# Designing a minibinder against a Filimonas PRC-barrel protein

The target is a PRC-barrel domain-containing protein from Filimonas, possibly just one domain of it.

Target sequence: MYALSNQHGQVEAFMEKNRIVAADSLQMIGILLGNCVFDCSGKMVGKFLDNVLYHLSGKILSKGALVPVTTEVEALLGQYQEEGAVVLRSITNHTDRWIEITTEWSKVELHNVLQREQELQGA

Starting minibinder: RKRKRRRLRMTLKEIYEEAERLKKENGNDFFMTFSIDGLIFKASPKVIKFFIDFLKEMGVKEVEVEIEV

The two are predicted to dock like this:
């Protein structure tokens, strides 16, 4: 499992297999397909390369550190299996796009990118 | 509003007991921040049990905790 931390070392999310859960709520907030990161609406928001999650601009959103898989995360993965499958099906026509990565941290935080679904859903 | 912060080294049992005490006194209006191996885990009362279990599986017996009320 990866702990996804910001530039200050604060863990914002966990990522296991193809699911990303928020550290503050344990809600599913995203999905990983290959190295492409999607939000729960199926919109690509970044890439996970060499243990770093990049925004589509190529700036760093978070850094991954390997940590043990917990019993709570294993249960959440099972709970989100159906929800994850729905998101994956919505991505069927998406193509992998090349991004030019940088060493600069994004000013937009991971939670702003992955947890903006309330505003998108309000449409 | 300025929050009070205190930092102390606690066992996992002490963390659980303090969280239950704070929940009775402050409801959901407190945080515990755990720092281990360069990672910082800020937990609301809702997720503190998850982080205690996480620390237990990492083999942690005691950890530096910042309590913010």
């Amino acid at each position: 499992m990866y702990a996804l931390s910001n530039q200050h070392g604060q863990v914002e999310a966990f990522m296991e297999k193809n699911r990303i859960v928020a550290a503050d709520s344990l809600q599913m907030i995203g999905i990983l397909l290959g190295n492409c990161v999607f939000d729960c609406s199926g919109k690509m928001v970044g890439k996970f390369l060499d243990n770093v999650l990049y925004h589509l601009s190529g700036k760093i959103l978070s850094k991954g550190a390997l940590v043990p898989v917990t019993t709570e995360v294993e249960a959440l993965l099972g709970q989100y299996q159906e929800e994850g499958a729905v998101v994956l099906r919505s991505i069927t026509n998406h193509t992998d796009r090349w991004i030019e990565i940088t060493t600069e941290w994004s000013k937009v935080e991971l939670h702003n990118v992955l947890q903006r679904e309330q505003e998108l859903q309000g449409a | 509003r300025k929050r009070k912060r205190r930092r102390l080294r606690m066992t996992l049992k002490e963390i659980y007991e303090e969280a239950e005490r704070l929940k009775k006194e402050n409801g959901n209006d407190f945080f515990m921040t755990f720092s281990i191996d360069g990672l910082i885990f800020k937990a609301s009362p809702k997720v503190i049990k998850f982080f205690i279990d996480f620390l237990k599986e990492m083999g942690v017996k005691e950890v530096e905790v910042e309590i913010e009320v």

All structures and outcomes here are computed predictions rather than measurements, and real binding may differ.

## The binder's third strand and second helix

What does I40L+F41A+V47L+M58R do to the starting design? It brings a large predicted loss. In the binder's third strand, Ile40 originally makes backbone hydrogen bonds with target Gly9 and Val11, while Phe41 rests against target Val11 and Phe14. In the second helix, Val47 meets target Ser25 and Leu26, and Met58 meets target Pro68. The variant has no reliable placement on the target. Losing an aromatic ring and adding a charge could both hurt, but their effects cannot be separated.

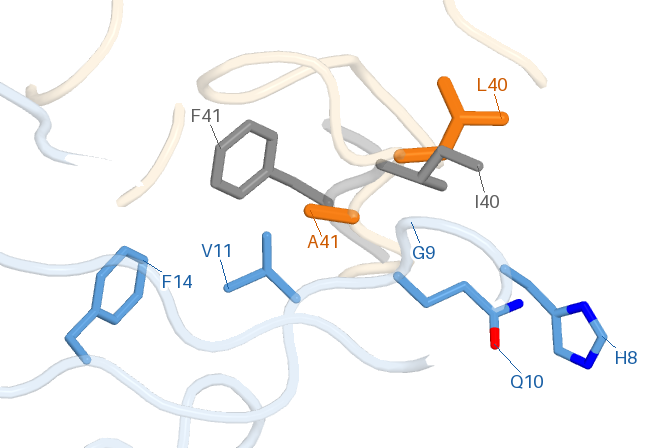
I40L and F41A overlaid on the earlier pose near target Gly9, Val11 and Phe14, with old side chains gray, new ones orange and target residues blue. The close-ups each come from a single predicted structure, whose polar contacts are dashed; the text goes by what most predictions agree on, which may be fewer bonds.

How does I40L+F41I+F51G+M58L compare with the start? It is far inferior by the score, and its position is uncertain. Binder Phe41 and Phe51 both lie against target Phe14 at the start, and this variant removes both rings. Glycine also tends to destabilize helices, another possible cost.

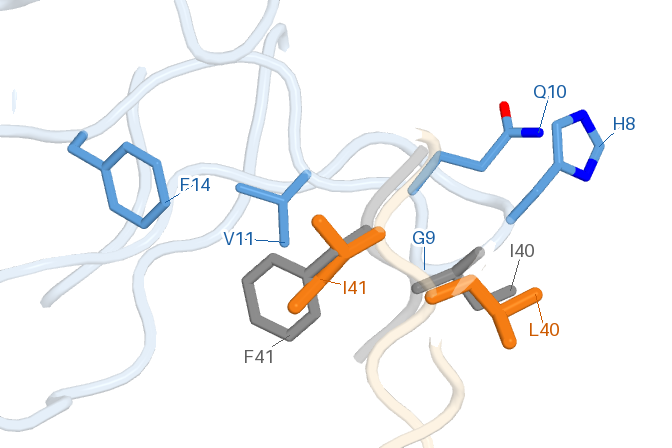
I40L and F41I on the earlier pose, beside target Gly9, Gln10, Val11 and Phe14.

What about F41Y alone? The predicted loss is large. Tyrosine keeps the ring that contacts target Val11 and Phe14 and adds only a hydroxyl, yet the binder no longer settles convincingly. The original contacts do not explain so strong an effect.

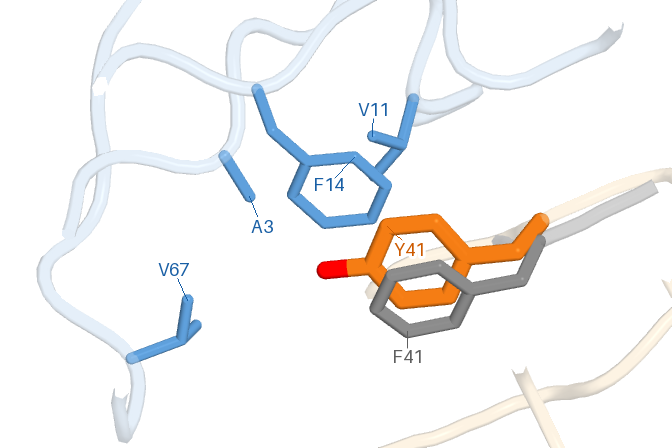
F41Y on the earlier pose, among target Ala3, Val11, Phe14 and Val67.

Where does L39T+F41Y+S44K+V47Q land? Far below the start by the score, with no dependable binding arrangement. Binder Leu39 normally touches target Val11 and Ala65, and binder Val47 touches target Ser25 and Leu26, so two greasy contact residues turn polar. Ser44, in a binder loop, only grazes target Asp24. Since F41Y is costly alone, the part played by the other three is unclear.

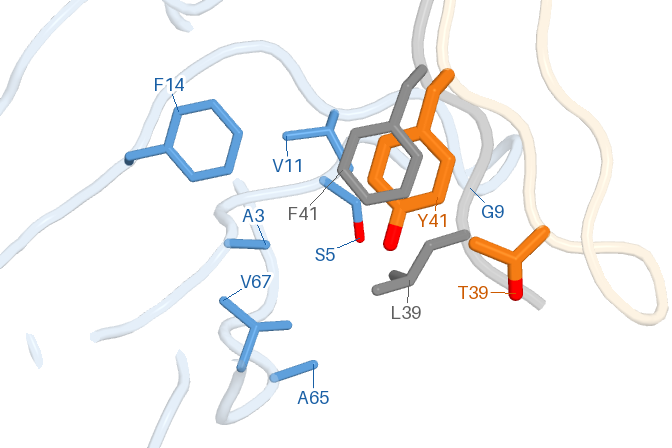
L39T and F41Y on the earlier pose, with target Val11, Phe14 and Ala65.

What follows from G38R+F41M+F54Y+E57Q? A large predicted loss. At the start, binder Phe54 sits among target Met1, Phe14, Val67 and Thr70, binder Glu57 leans on that same threonine, and the binder's loop residue Gly38 brushes target Gly9. The variant cannot be placed with confidence. A hydroxyl in the largely nonpolar site at 54 may be unwelcome, as may the added bulk at 38 or the missing ring at 41.

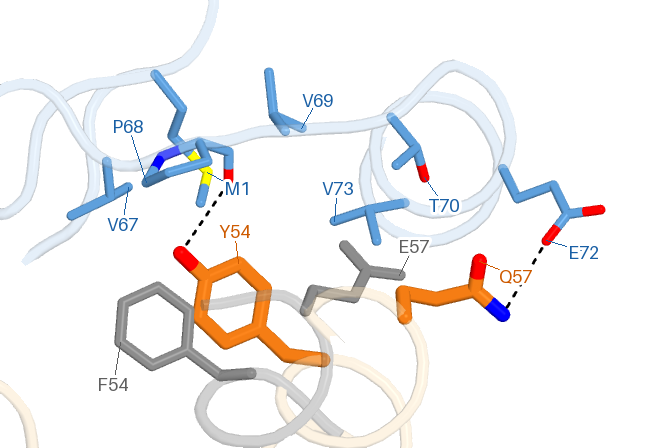
F54Y and E57Q near target Met1, Val67, Pro68 and Thr70.

How does L39Q+F41V+S44K+F50Y fare? By the score it is far inferior, and no clear complex emerges. Binder Phe50 originally spans target Phe14, Leu26, Glu72 and Val73. Making positions 50 and 39 more polar while shrinking 41 plausibly erodes the binder's hydrophobic face, though no single mutation can be blamed.

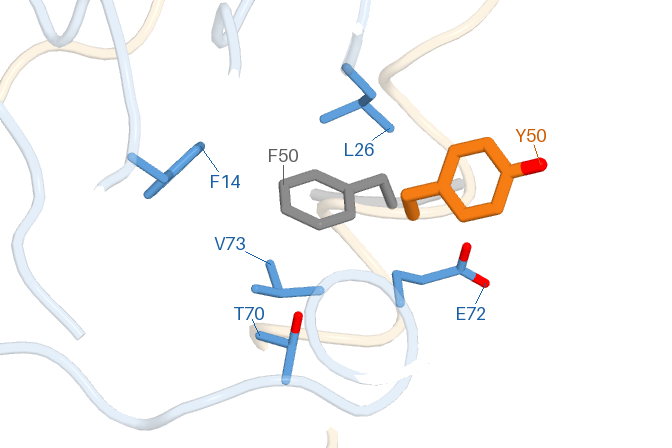
F50Y on the earlier pose, surrounded by target Phe14, Leu26, Glu72 and Val73.

What does I40L do by itself? It is inferior to the start by the score, though less severely than the preceding variants. Besides its backbone hydrogen bonds, binder Ile40 contacts target Gly9 and Gln10; with leucine, the placement becomes doubtful. Leucine offers the same backbone groups, so those contacts give no obvious reason for the loss.

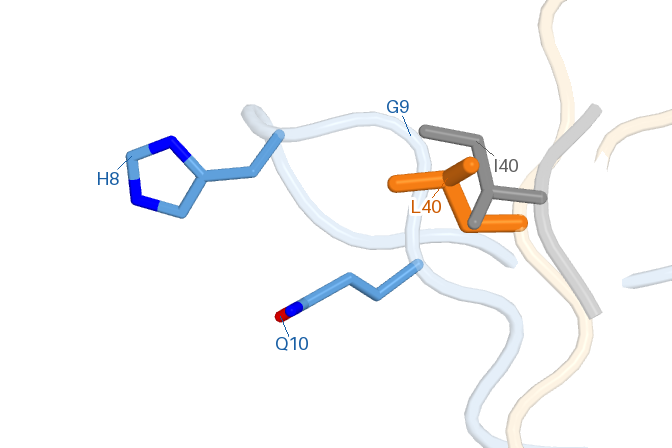
I40L beside target His8, Gly9 and Gln10.

And L39I+S44E+V47P+F50L? This combination gives a large predicted loss and an unresolved interface. Proline at 47 removes a backbone hydrogen bond donor from the binder's helix, glutamate at 44 could repel target Asp24, and leucine at 50 offers less surface to target Phe14 and Leu26. Any of these, or the altered branching at 39, might contribute.

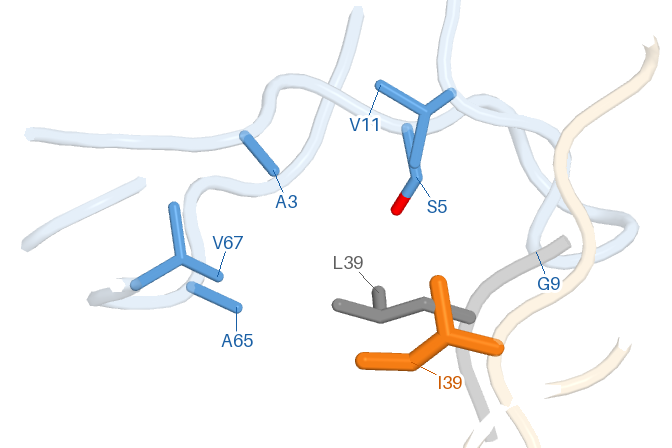
L39I on the earlier pose, near target Ser5, Val11 and Ala65.

What is the effect of L39V alone? It is far inferior by the score, so the starting design is still the best so far. Valine is hydrophobic but shorter than leucine, and may fail to reach target Val11 and Ala65. That remains an inference, because the variant has no trustworthy pose.

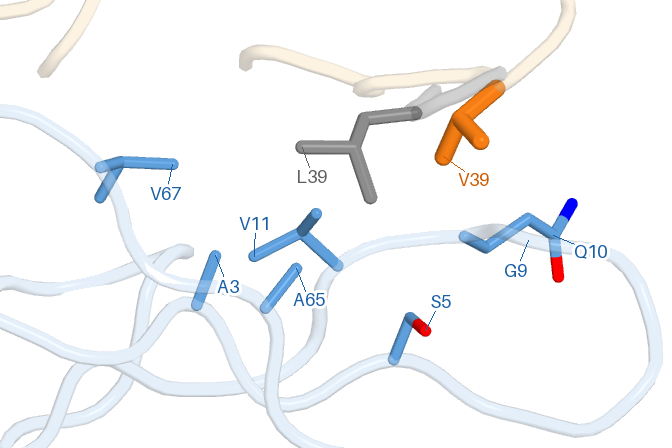
L39V on the earlier pose, with target Gly9, Val11 and Ala65.

## Along the target's loops

What happens with F41Y+V47R? The pair delivers a large predicted gain and becomes the best design so far. Binder Tyr41 retains the contacts with target Val11 and Phe14. Binder Arg47 lies against target Ser25 and Leu26, as valine did, and adds hydrogen bonds to the backbone of target Asp24 and Ser25.

Arginine suits such a loop: its long stem can pack while its tip donates hydrogen bonds to exposed carbonyl oxygens. Because F41Y alone is a loss, V47R appears to drive the gain, although it is never tested without the tyrosine.

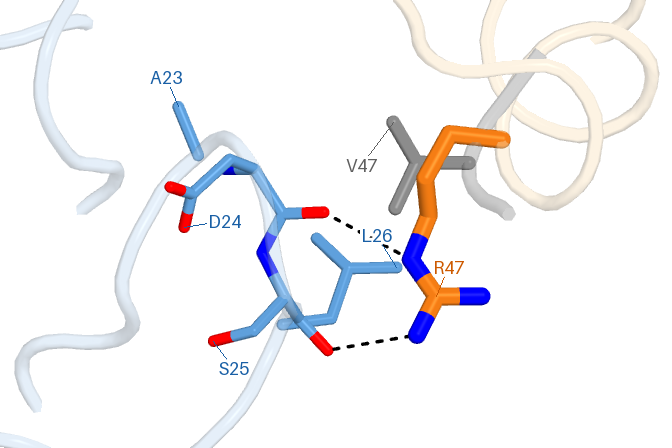
V47R next to target Ala23, Asp24, Ser25 and Leu26.

With those two mutations carried forward, how does I40L behave? The score is essentially unchanged, and the mutation is not kept. Binder Leu40 preserves the backbone bonds to target Gly9 and Val11 and the contact with target Gln10. Packing against target Gly9 passes to binder Leu39. A swap that hurt the starting design is now tolerated, perhaps because binder Arg47 provides another anchor.

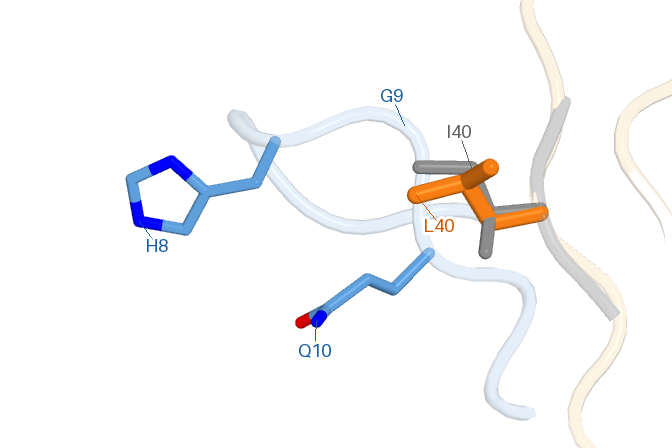
I40L alongside the target loop of His8, Gly9 and Gln10.

## The helix face and the neighboring strand

What comes of K49N+F54L? Neither a predicted gain nor a loss, so the best design so far stands. Binder Lys49 forms a salt bridge with target Glu72 in the starting design, but by now has no consistent partner, and asparagine finds none either. Binder Leu54 keeps the contacts with target Phe14, Val67 and Thr70 while giving up Met1, and binder Arg47 picks up packing against target Asp24. A smaller hydrophobic residue seems sufficient at 54.

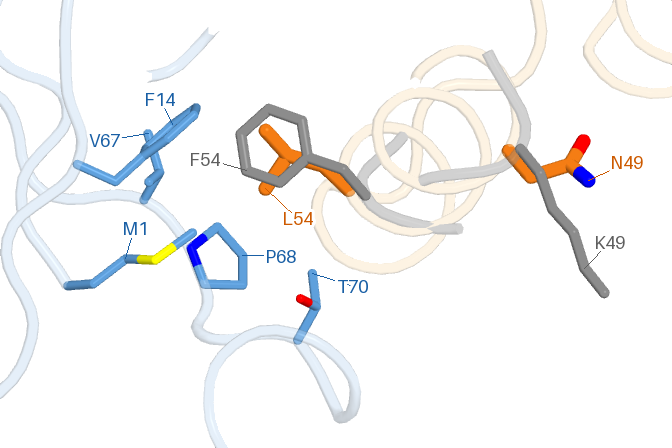
F54L and K49N, shown with target Met1, Phe14, Val67 and Thr70.

How about F54K at the same position? The result is a large predicted loss, with no credible docking. Lysine would bring a positive charge to where phenylalanine meets target Met1, Phe14, Val67 and Thr70. Taking a charge out of water without an opposite charge to meet it is costly, which probably explains the contrast with leucine.

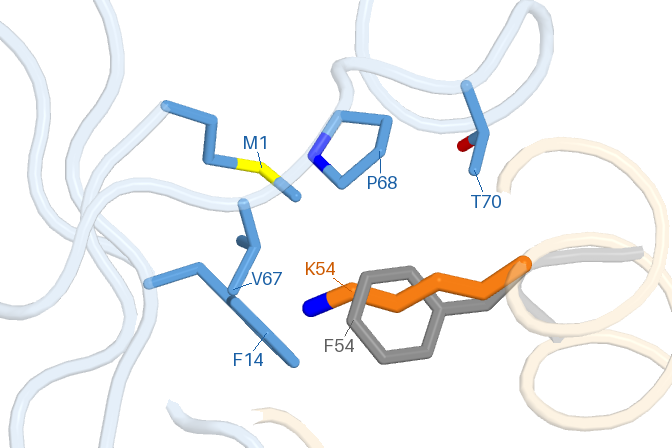
F54K on the earlier pose, facing target Met1, Phe14, Val67 and Thr70.

How does I40M+F50W+F54R+E57D turn out? It is far inferior by the score, and its new contacts cannot be read reliably. Arginine again charges position 54, while tryptophan may crowd the site between target Phe14, Leu26 and Val73. Aspartate shortens a side chain that now reaches target Pro68 and Thr70. The charge is a natural suspect after F54K, but it is not isolated here.

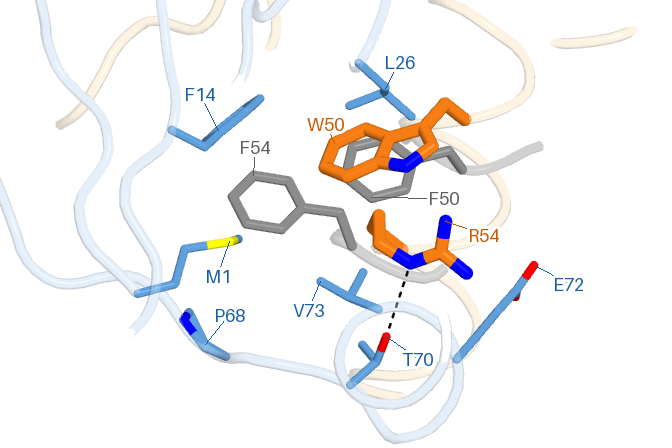
F50W and F54R amid target Phe14, Leu26, Thr70 and Val73.

What does L39F+E57M yield? Another large predicted loss. Binder Leu39 contacts target Val11 and binder Glu57 contacts target Pro68 and Thr70, whereas the variant has no well-defined position. Phenylalanine may be too bulky at 39. Whichever mutation is responsible, extra hydrophobic surface does not guarantee a better fit.

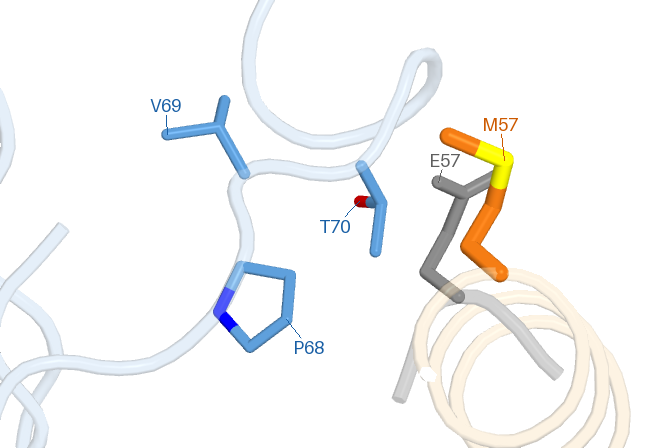
E57M on the earlier pose, by target Pro68, Val69 and Thr70.

Where does I40L+I48V+F51Y+D53S stand? It is superior by the score, and all four mutations enter the best design so far. Binder Phe51 by this stage only skims target Phe14 and Ala23; tyrosine presses against the former and hydrogen bonds to the backbone of the latter. Binder Asp53 holds a negative charge near target Glu72, and serine removes that likely repulsion, making only faint contact with target Thr70 and Glu72.

Binder Leu40 keeps its backbone bonds, with Leu39 again taking over the packing against target Gly9. Position 48 makes no lasting target contact before or after. The changes at 51 and 53 are the most plausible sources of the gain, but neither is tested alone.

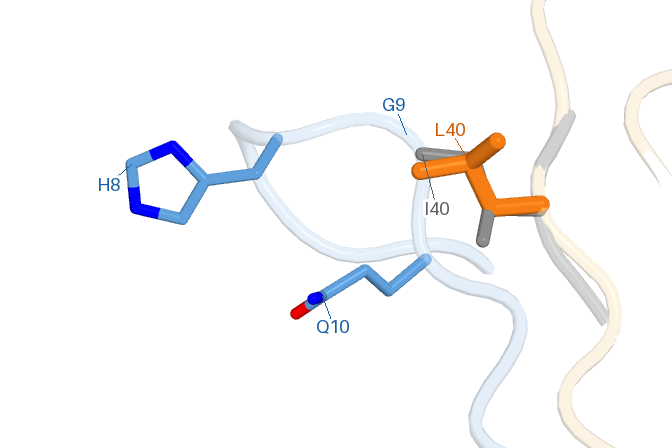
I40L with target His8, Gly9 and Gln10.

What does F54L do in this setting? It produces a predicted gain and is carried forward. After the previous changes, binder Phe54 touches only target Val67 and Thr70. Leucine holds both and recovers target Phe14, while binder Glu57 regains target Pro68. The smaller side chain may fit more easily now that the binder has Tyr51, though the earlier neutral result also included K49N.

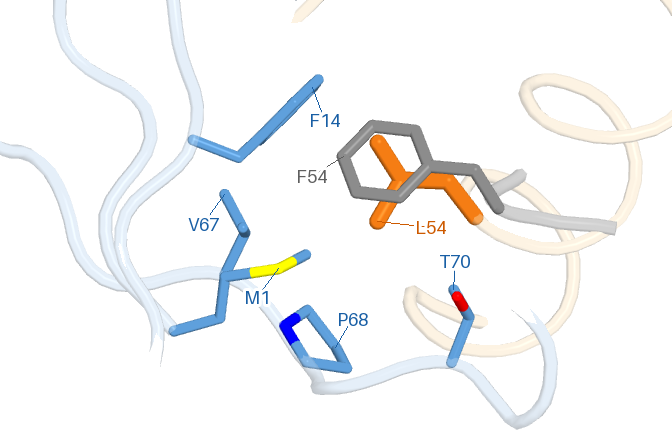
F54L among target Phe14, Val67, Pro68 and Thr70.

How does L39K+F50M+L54M+M58A measure up? It is far inferior by the score, leaving the binding geometry uncertain. Lysine puts a charge where leucine meets target Gly9 and Val11, and flexible methionines replace two binder residues that contact target Phe14. Alanine is probably too short to cover target Val67 and Pro68 as binder Met58 does. The loss could come from any of them.

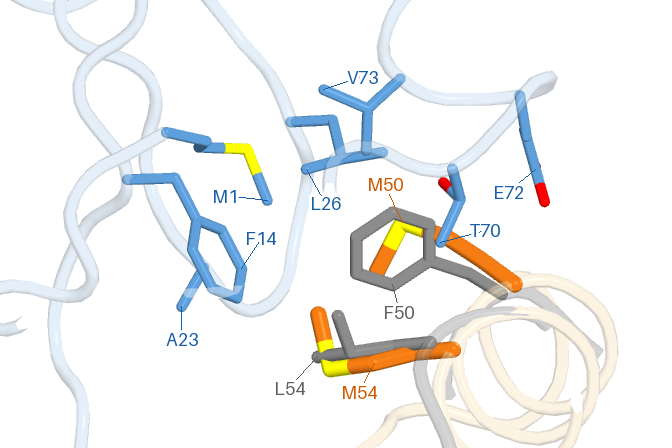
F50M and L54M on the earlier pose, near target Phe14, Leu26, Thr70 and Val73.

What does L39Q change on its own? It gives a predicted loss, so leucine stays. Binder Gln39 still touches target Val11 and adds a hydrogen bond to target Ser5, but loses target Gly9. The new bond apparently does not repay the lost packing and the cost of drawing a polar amide out of water.

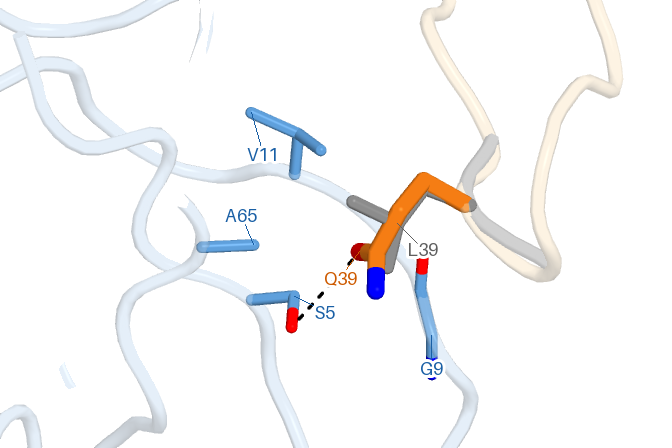
L39Q beside target Ser5, Gly9, Val11 and Ala65.

## The whole interface

The best design overall carries I40L+F41Y+V47R+I48V+F51Y+D53S+F54L. It is far superior to the start by the score, and its interface is predicted with confidence.

Final sequence: RKRKRRRLRMTLKEIYEEAERLKKENGNDFFMTFSIDGLLYKASPKRVKFYISLLKEMGVKEVEVEIEV

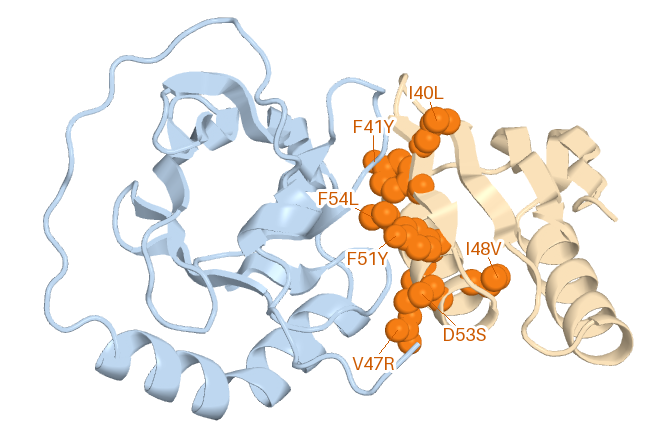
The final complex, with the target pale blue, the binder pale orange and side chains that differ from the start as orange spheres.

The predictions favor a hydrophobic cluster around target Phe14, supplied by the binder's aromatic Tyr41, Phe50 and Tyr51 and its aliphatic Leu54. On the binder's strand, leucine is the preferred residue tried at 39, against target Val11, and position 40 bonds through its backbone, accepting isoleucine or leucine once Tyr41 and Arg47 are present. Binder Glu57 and Met58 cover the target's stretch from Val67 to Thr70.

Around that cluster, the favored polar groups have specific partners. Binder Arg47 and Tyr51 hydrogen bond to the target backbone at Ser25 and Ala23 respectively, and the uncharged binder Ser53 ends up bonded to target Glu72.

The predictions argue against a positive charge at binder position 54, a shorter or polar residue at 39 and, less directly, an acid at 53 or the removal of rings at 41, 50 and 51. They also favor judging mutations in context: F41Y and I40L are each a predicted loss in the starting design, yet both belong to the final one.